Designing a minibinder against a DUF559 domain-containing protein

The target was a DUF559 domain-containing protein, possibly represented here by a single domain. Its site combined two neighboring stretches of chain, in which hydrophobic side chains lay among charged ones. All structures and outcomes described here were computed from models of the binding interface, and none was measured.

Target sequence: MKADKSIAKTKKSRQTAAKPPLRDVFTVICKTDLKVDCVKEFKFHPVRKWRFDYAVPEHKIALEVEGGVWTGGRHTSPKGFLGDIEKYNTATLMGWRVFRTTPDDLYKKKTLDLMKSAILNDFTP

Starting minibinder, 64 residues: DDADADADANDPDLYVTPDLVRRNRSLAREFDEMEREGADLSRYSKHERRIMRRLVKELKEMEQ

Structure prediction before any mutation:
């Protein structure tokens, strides 16, 4: 009798549209090939609404996917501009190693090799 | 020429391994079917479609 209650909340609203659940390929690569748990949209701060696009918390690795060059509105909003600066300074103070990639490079060997190097902590001059 | 950019699923720089293909077999099959049927793929970015097309290609080669 103990298994039925929570299942009723698992509705199939997505299934009526016949769309498959989305699986995130990057996190799967991290699990299968790099042997680490990668979390998409990771909230790294207990209060602020800051997220990393991807994180490997075990190693304090963050990966931000930069969508391109952006101008205008963000720089005219003091909160938006200060939020970006404050976010990354705070992440640094908390011990995060923040790496960057582009959407085009996210699934390329160079990005995965960067993540592998960070996991092995073997990036030394 | 944009179709050629989408054909970049053969890009040797893409990260793919047999384990990745095996763990995503069902997703690759579903994506392949959606693409053949001309389904709306806008829920996927073009970069997601590229890696998924590569997974489909690798899955077909693995299963032959």
């Amino acid at each position: 009798m103990k298994a039925d209650k929570s299942i009723a909340k698992t509705k199939k609203s997505r299934q009526t549209a016949a769309k498959p659940p989305l699986r995130d390929v990057f996190t799967v690569i991290c699990k299968t090939d790099l042997k680490v748990d990668c979390v998409k949209e990771f909230k790294f701060h207990p209060v602020r609404k800051w997220r990393f696009d991807y994180a490997v918390p075990e190693h304090k690795i963050a990966l931000e996917v930069e969508g391109g060059v952006w101008t205008g509105g963000r720089h005219t909003s003091p909160k938006g501009f200060l939020g970006d600066i404050e976010k990354y300074n705070t992440a640094t103070l908390m011990g995060w190693r923040v790496f960057r990639t582009t959407p085009d490079d996210l699934y390329k060997k160079k990005t995965l090799d960067l993540m592998k190097s960070a996991i092995l902590n073997d990036f030394t001059p | 020429d944009d179709a050629d950019a989408d054909a970049d699923a053969n890009d040797p720089d893409l990260y793919v391994t047999p384990d990745l293909v095996r763990r995503n077999r069902s997703l690759a099959r579903e994506f392949d079917e959606m693409e053949r049927e001309g389904a709306d793929l806008s829920r996927y970015s073009k970069h997601e479609r590229r890696i998924m097309r590569r997974l489909v290609k690798e899955l077909k080669e693995m299963e032959q």

One stretch of the site ran from a loop containing target L22 and R23 into a helix carrying V25, V28, I29, T32 and D33. The other included target P103, D104, Y107, K108, K109 and L112. The starting binder met them with a loop around its Y15 and with its second and third helices. Each variant was made from the running best, initially this design, and compared with it.

H47E left the predicted stability about unchanged. In the binder's third helix, H47 had rested against target P103, D104 and Y107. Glutamate still touched P103 and Y107 but put a negative charge beside D104. New links elsewhere, a hydrogen bond from binder N24 to target T32 and a salt bridge from binder E30 to target R23, may have offset the repulsion. The mutation was not kept.

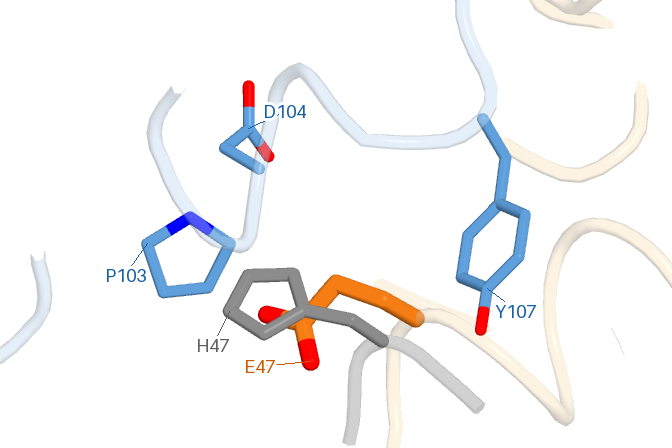
H47E near target P103, D104 and Y107, with the old side chain in gray, the new one in orange and target residues in blue. Throughout, dashed lines are the polar contacts of just the one model drawn; the description keeps to bonds found in a majority of the models.

L14F was predicted to destabilize the complex severely. The leucine, in the binder's loop, had lain against target Y107, and with phenylalanine there the binder could not be placed reliably. A rigid ring may have fitted this spot less well than a branched aliphatic chain.

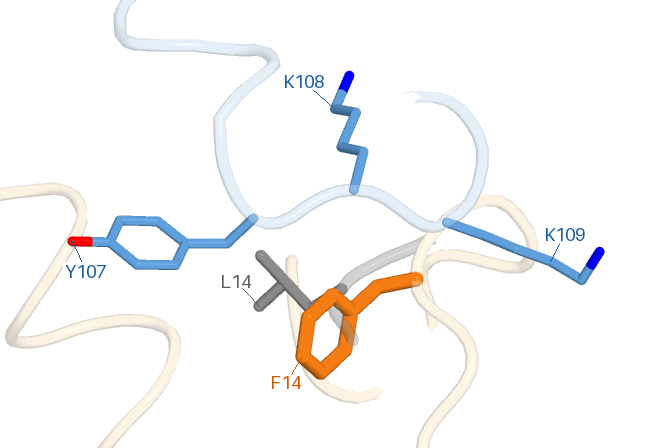
L14F beside target Y107, K108 and K109.

D11M/N24L came out far behind in the prediction. Binder D11 had formed a salt bridge from the loop to target K108, while N24, in the second helix, had only grazed target V28. Both polar groups became hydrophobic, and no dependable binding arrangement emerged, so the cost could not be divided between them.

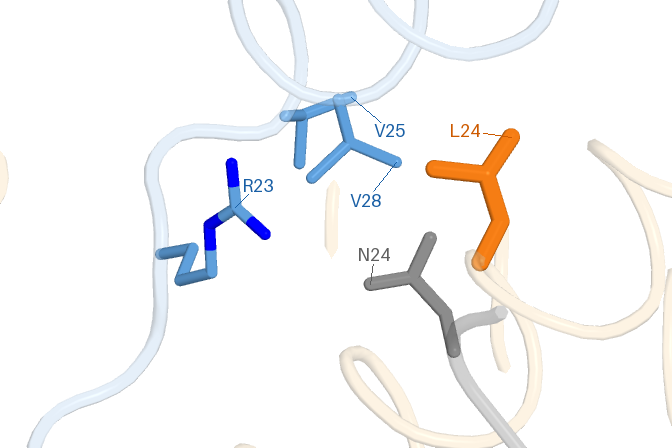
N24L with target R23, V25 and V28.

With L14H, the prediction again fell far behind. Histidine replaced the leucine that had touched target Y107, and the binder's position became uncertain. Both a polar and a nonpolar ring had now fared poorly, which suggested that leucine's shape mattered.

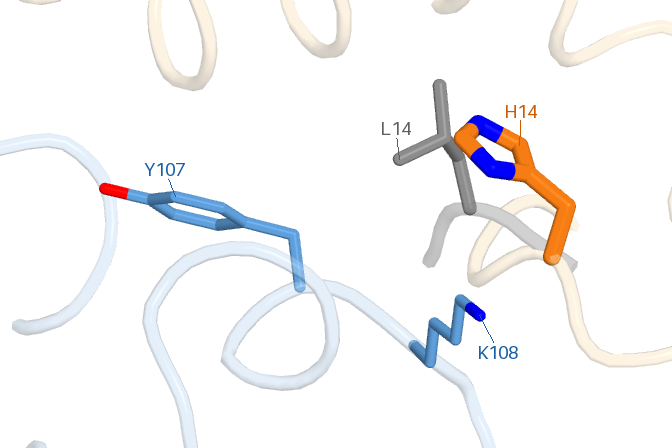
L14H next to target Y107 and K108.

L20N/S26Y was predicted to destabilize the complex. In the binder's second helix, N20 still touched target I29 as leucine had, but a polar amide is a poorer partner for a hydrocarbon side chain. Binder S26 had scarcely reached target R23, and the larger tyrosine found no lasting contact. Either mutation could have contributed.

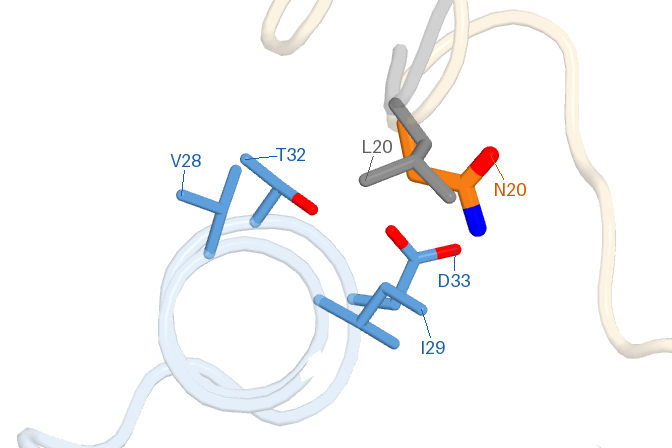
L20N with target V28, I29, T32 and D33.

L14Y/Y15R came out far behind, with no trustworthy model of the complex. Binder Y15 had nestled among target I29, D33, K109 and L112, hydrogen bonding to D33 and, backbone to backbone, to Y107. Arginine removed that ring and brought positive charge to a position beside target K109. Yet replacing binder L14, the neighbor of target Y107, with another ring might alone have explained the result.

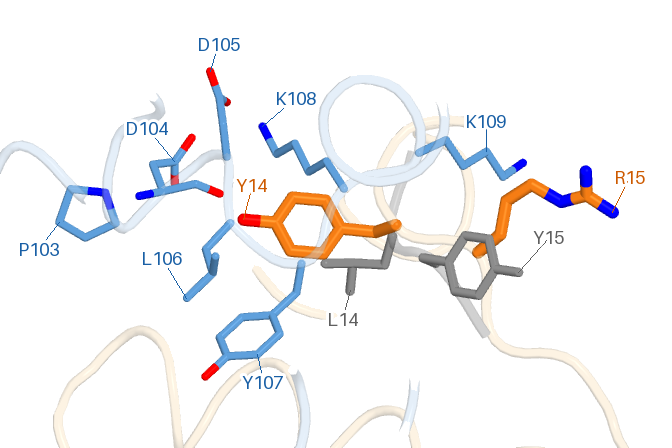
L14Y/Y15R laid onto the earlier design's pose, with target residues P103 through K109.

For N24Q, the prediction was a large destabilization. Binder N24 had made only glancing contact with target V28, and glutamine is the same amide on a chain one carbon longer. Even so, the binder no longer settled convincingly on the target. The starting contacts did not explain this sensitivity.

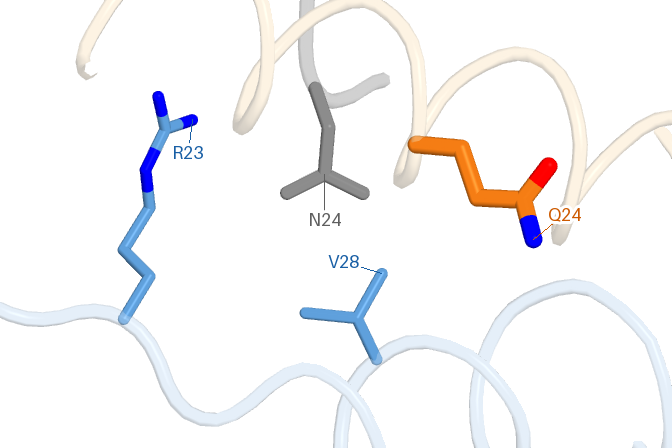
N24Q laid onto the earlier design's pose, near target R23 and V28.

E48M was also predicted to destabilize the complex greatly. In the binder's third helix, E48 had leaned on target Y107 while sitting near the like charge of target D24. Methionine removed that apparent repulsion, yet gave no reliable placement. A like-charge pair was evidently a poor guide to which residue could be replaced.

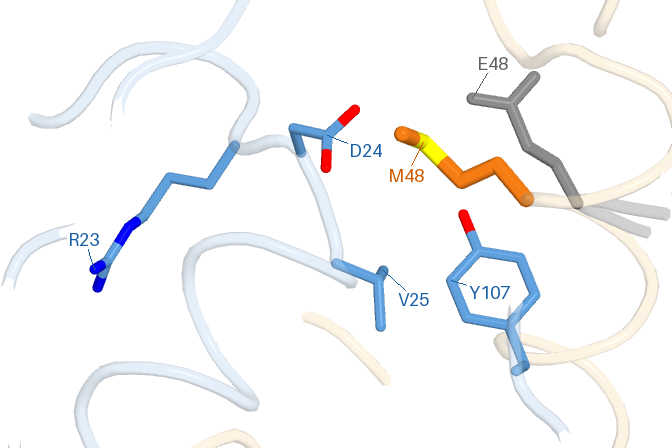
E48M among target R23, D24, V25 and Y107.

D11Y/L20Q fell far behind in the prediction, and how it would sit on the target was unclear. It removed the charge that had paired binder D11 with target K108, and made polar the side chain at binder position 20 that had touched target I29. Both losses were plausible causes.

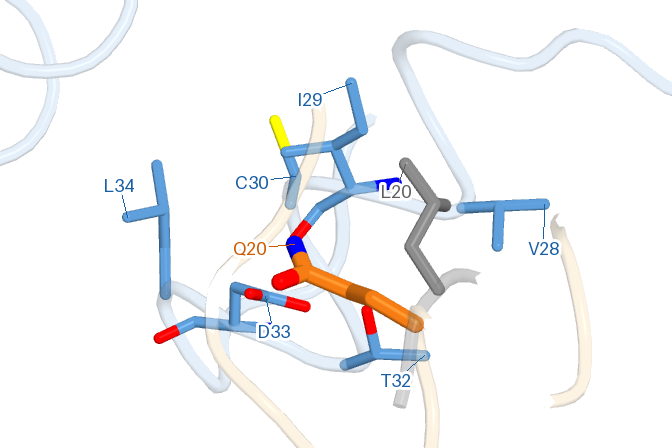
L20Q laid onto the earlier design's pose, with target V28, I29, C30, T32, D33 and L34.

L27Y/I51F was predicted to stabilize the complex and became the running best. In the binder's second helix, L27 had hardly met target R23, whereas tyrosine lay against target R23 and V28 and hydrogen bonded to the R23 backbone. In the third helix, F51 kept isoleucine's contacts with target V25 and Y107 and extended to I29. Both rings probably covered more hydrophobic surface, though this variant could not separate their effects. Binder Y15 also gained contacts with target K108 and K116, while binder T17 lost its hydrogen bond to target D33.

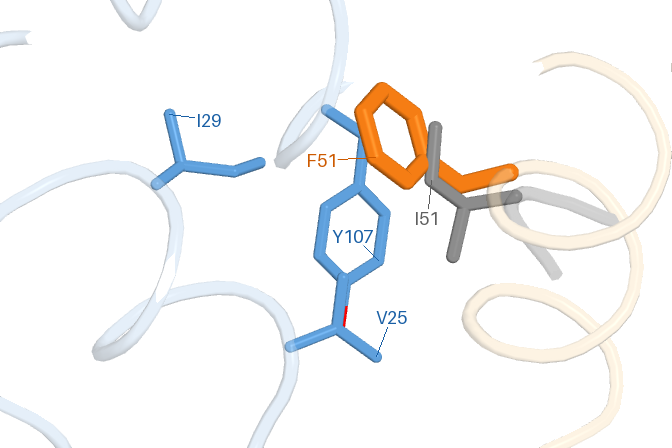
I51F with target V25, I29 and Y107.

P12W/Y15I came out far behind the new running best. In the binder's loop, P12 had made a backbone hydrogen bond to target K109, and tryptophan held no steady contact. Binder I15 retained the backbone bond to target Y107 and much of the packing, but had no hydroxyl and lost the hydrogen bonds to target D33 and K116. Salt bridges from binder D11 to target K108 and binder R50 to target D104 also disappeared, suggesting a disturbance beyond the mutated positions.

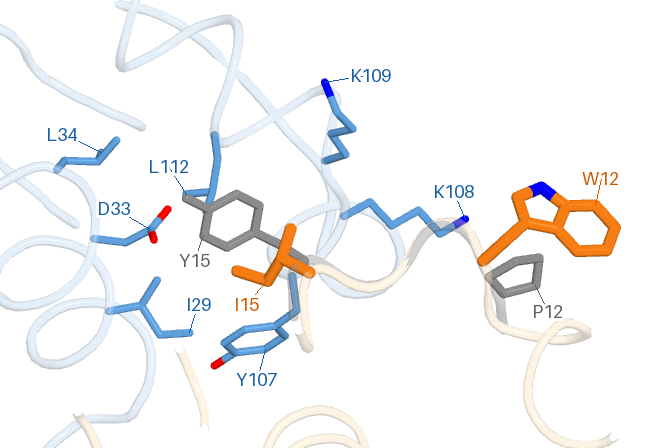
P12W/Y15I with target I29, D33, L34, Y107, K108, K109 and L112.

L20F/S26A came out ahead in the prediction and was carried forward. Binder F20 touched target I29 and D33, as leucine had in the running best, and neither serine nor alanine at position 26 engaged the target steadily. Binder Y15 even lost its contacts with target K108 and K116. The contacts therefore did not explain the gain. A broader ring may have covered the target helix better, or alanine may have favored the binder's own helix.

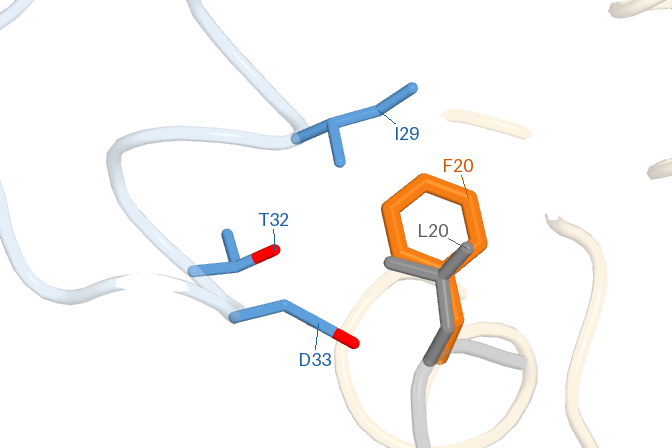
L20F beside target I29, T32 and D33.

Y27L, which restored the original leucine, was predicted to destabilize the complex. The binder lost tyrosine's packing with target R23 and V28 and its hydrogen bond to the R23 backbone, and leucine merely brushed target P21. Binder N24 also lost a hydrogen bond to target T32, and binder M34 its contact with target L22. This single mutation isolated a benefit of Y27, probably from combining a broad ring with a hydroxyl.

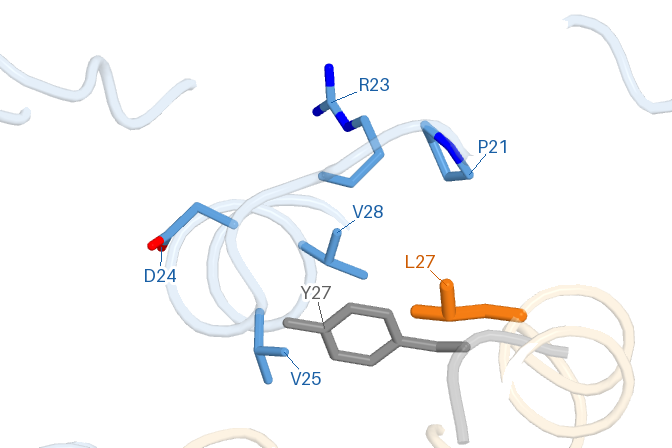
Y27L with target P21, R23, D24, V25 and V28.

Y15Q/Y44D brought a large predicted destabilization. Binder Q15 preserved the hydrogen bonds to target D33 and Y107 and still touched L112, but no longer lay against I29 or K109. Binder Y44, in the loop before the third helix, had contacted target L22 and hydrogen bonded to the backbone of target R23, and aspartate did neither. Hydrogen bonds at position 15 were thus not enough to compensate for giving up both rings.

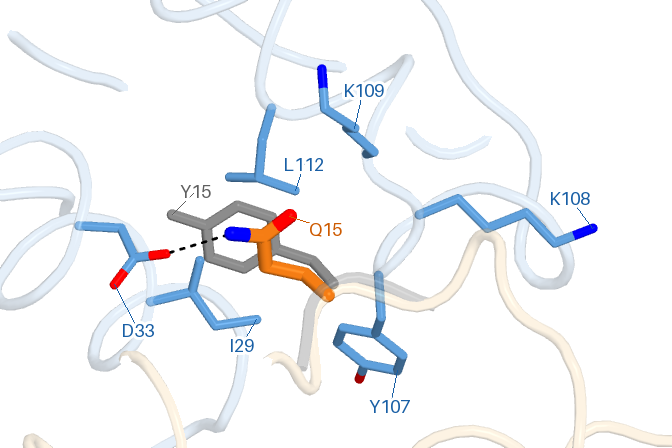
Y15Q with target I29, D33, Y107, K108, K109 and L112.

D11E/D13E came out behind in the prediction. Both acidic side chains in the binder's loop grew longer. Position 11 made only marginal contact with target K108 before and after, while E13 kept its packing with K108 and its backbone bond to target K109 and added a salt bridge to K108. The contacts gave no clear reason for the decline, and an extra salt bridge did not guarantee a gain.

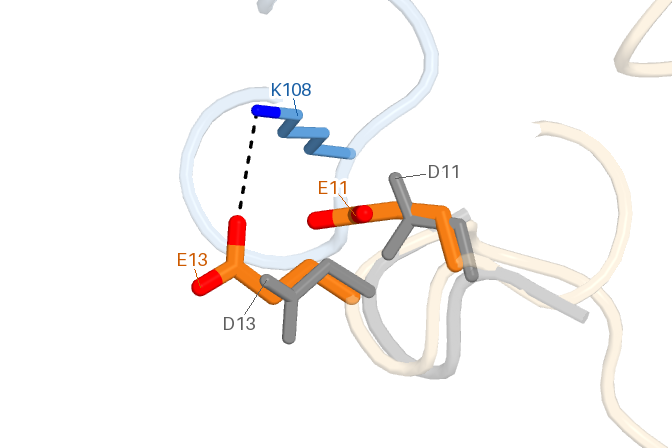
D11E/D13E beside target K108.

Y15K/Y27L was predicted to destabilize the complex heavily. Binder K15 held none of tyrosine's contacts, including the backbone bond to target Y107, and the neighboring bond from binder P12 to target K109 was lost as well. Binder L27 touched target V28 but gave up target R23. Since Y27L alone had cost less, the lysine probably added to the damage, perhaps because its charge was unwelcome near target K109.

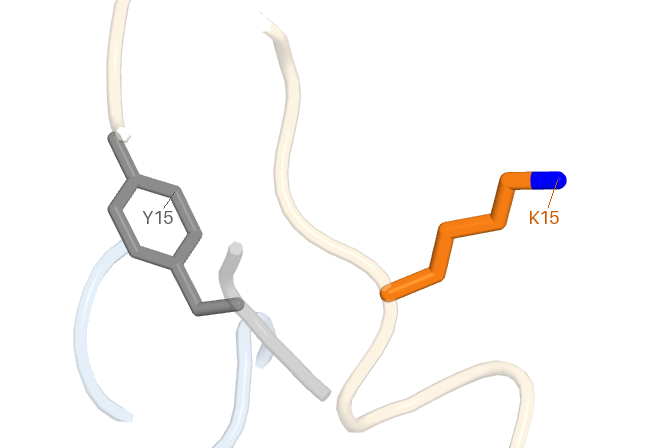
Y15K, with the old binder laid onto the new pose and no target residue near enough to draw.

N24L/E30S ended up far behind in the prediction, without a credible placement on the target. In the running best, binder N24 touched and hydrogen bonded to target T32, and binder E30 formed a salt bridge with target R23. Leucine could not make that hydrogen bond, nor serine that salt bridge, so either change in the second helix might have been responsible.

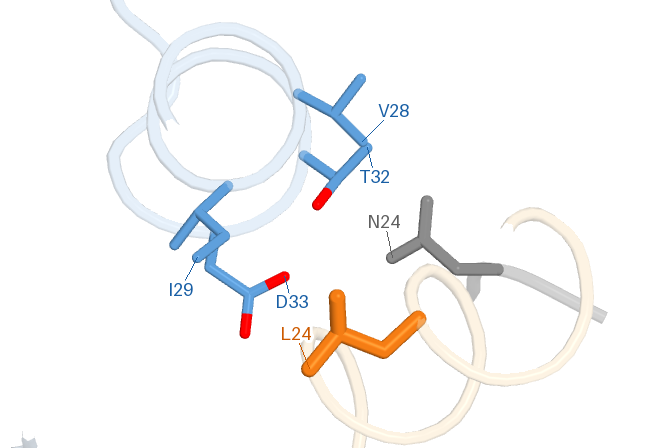
N24L laid onto the earlier design's pose, with target V28, I29, T32 and D33.

M52L was predicted to stabilize the complex and became the running best. In the binder's third helix, methionine had touched target V25, and leucine reached both V25 and L22. Its branched, less flexible side chain probably fitted this hydrophobic patch better. Binder F20 also gained contact with target V28, and binder Y27 formed a hydrogen bond to the target V25 backbone as binder E48 lost one.

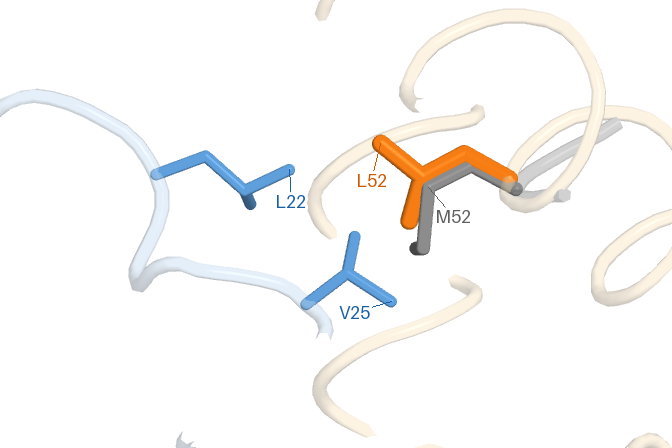
M52L with target L22 and V25.

E48Q came out behind in the prediction. Glutamine kept the contacts with target V25 and Y107 and turned the like-charge pairing with target D24 into a hydrogen bond, which looked favorable locally. However, binder Y27 lost its bond to the target V25 backbone, and binder Y27 and E30 both lost contact with target L22. New contacts from binder E30 to target R23 and binder R43 to target P20 and L22 apparently did not compensate. As with E48M, the glutamate was preferred, possibly because it helped position its neighbors.

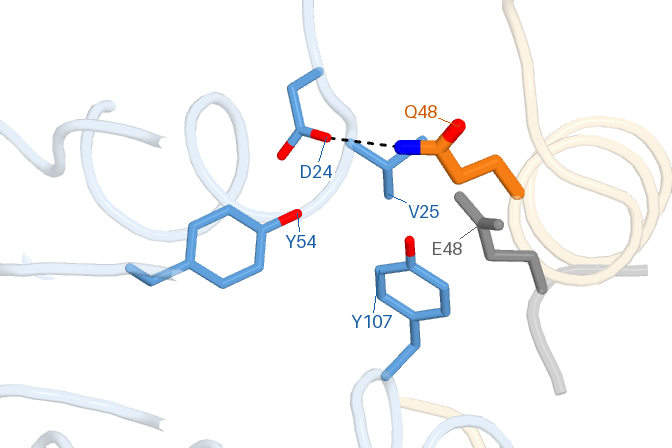
E48Q with target D24, V25, Y54 and Y107.

The best design overall carried L20F/S26A/L27Y/I51F/M52L. It came out far ahead of the start in the prediction, and its interface was modelled with confidence.

Final sequence: DDADADADANDPDLYVTPDFVRRNRAYAREFDEMEREGADLSRYSKHERRFLRRLVKELKEMEQ

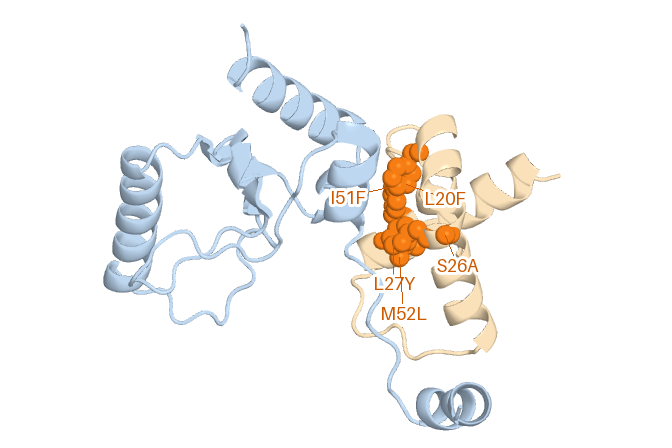
The whole final complex, with the target in pale blue, the binder in pale orange and side chains that differ from the start as orange spheres.

For this target, the predictions favored hydrophobic coverage of L22, V25, V28, I29 and Y107. On the binder, that meant tyrosine at 27, which also hydrogen bonded to the target backbone, and leucine at 52, each supported by a single mutation. Phenylalanines at 20 and 51 completed the patch, although each arrived with another mutation. Binder F31, M34 and Y44 also surrounded target L22.

The predictions also favored preserving the binder's loop, with leucine at 14 against target Y107, tyrosine at 15 pairing a ring with a hydrogen bond to target D33, and backbone bonds to target Y107 and K109. Among the binder's polar positions, they favored keeping asparagine at 24 by target T32, glutamate at 48, and aspartates at 11 and 13 by target K108. At 47, histidine and glutamate did about equally well.

The changes to avoid, on these predictions, were rings at binder position 14, a longer amide at 24 and methionine or glutamine at 48. Replacing binder Y15 or putting an amide at 20 also accompanied losses every time, though always alongside another mutation. Adding a salt bridge or relieving a like-charge pair was not enough by itself to improve predicted binding.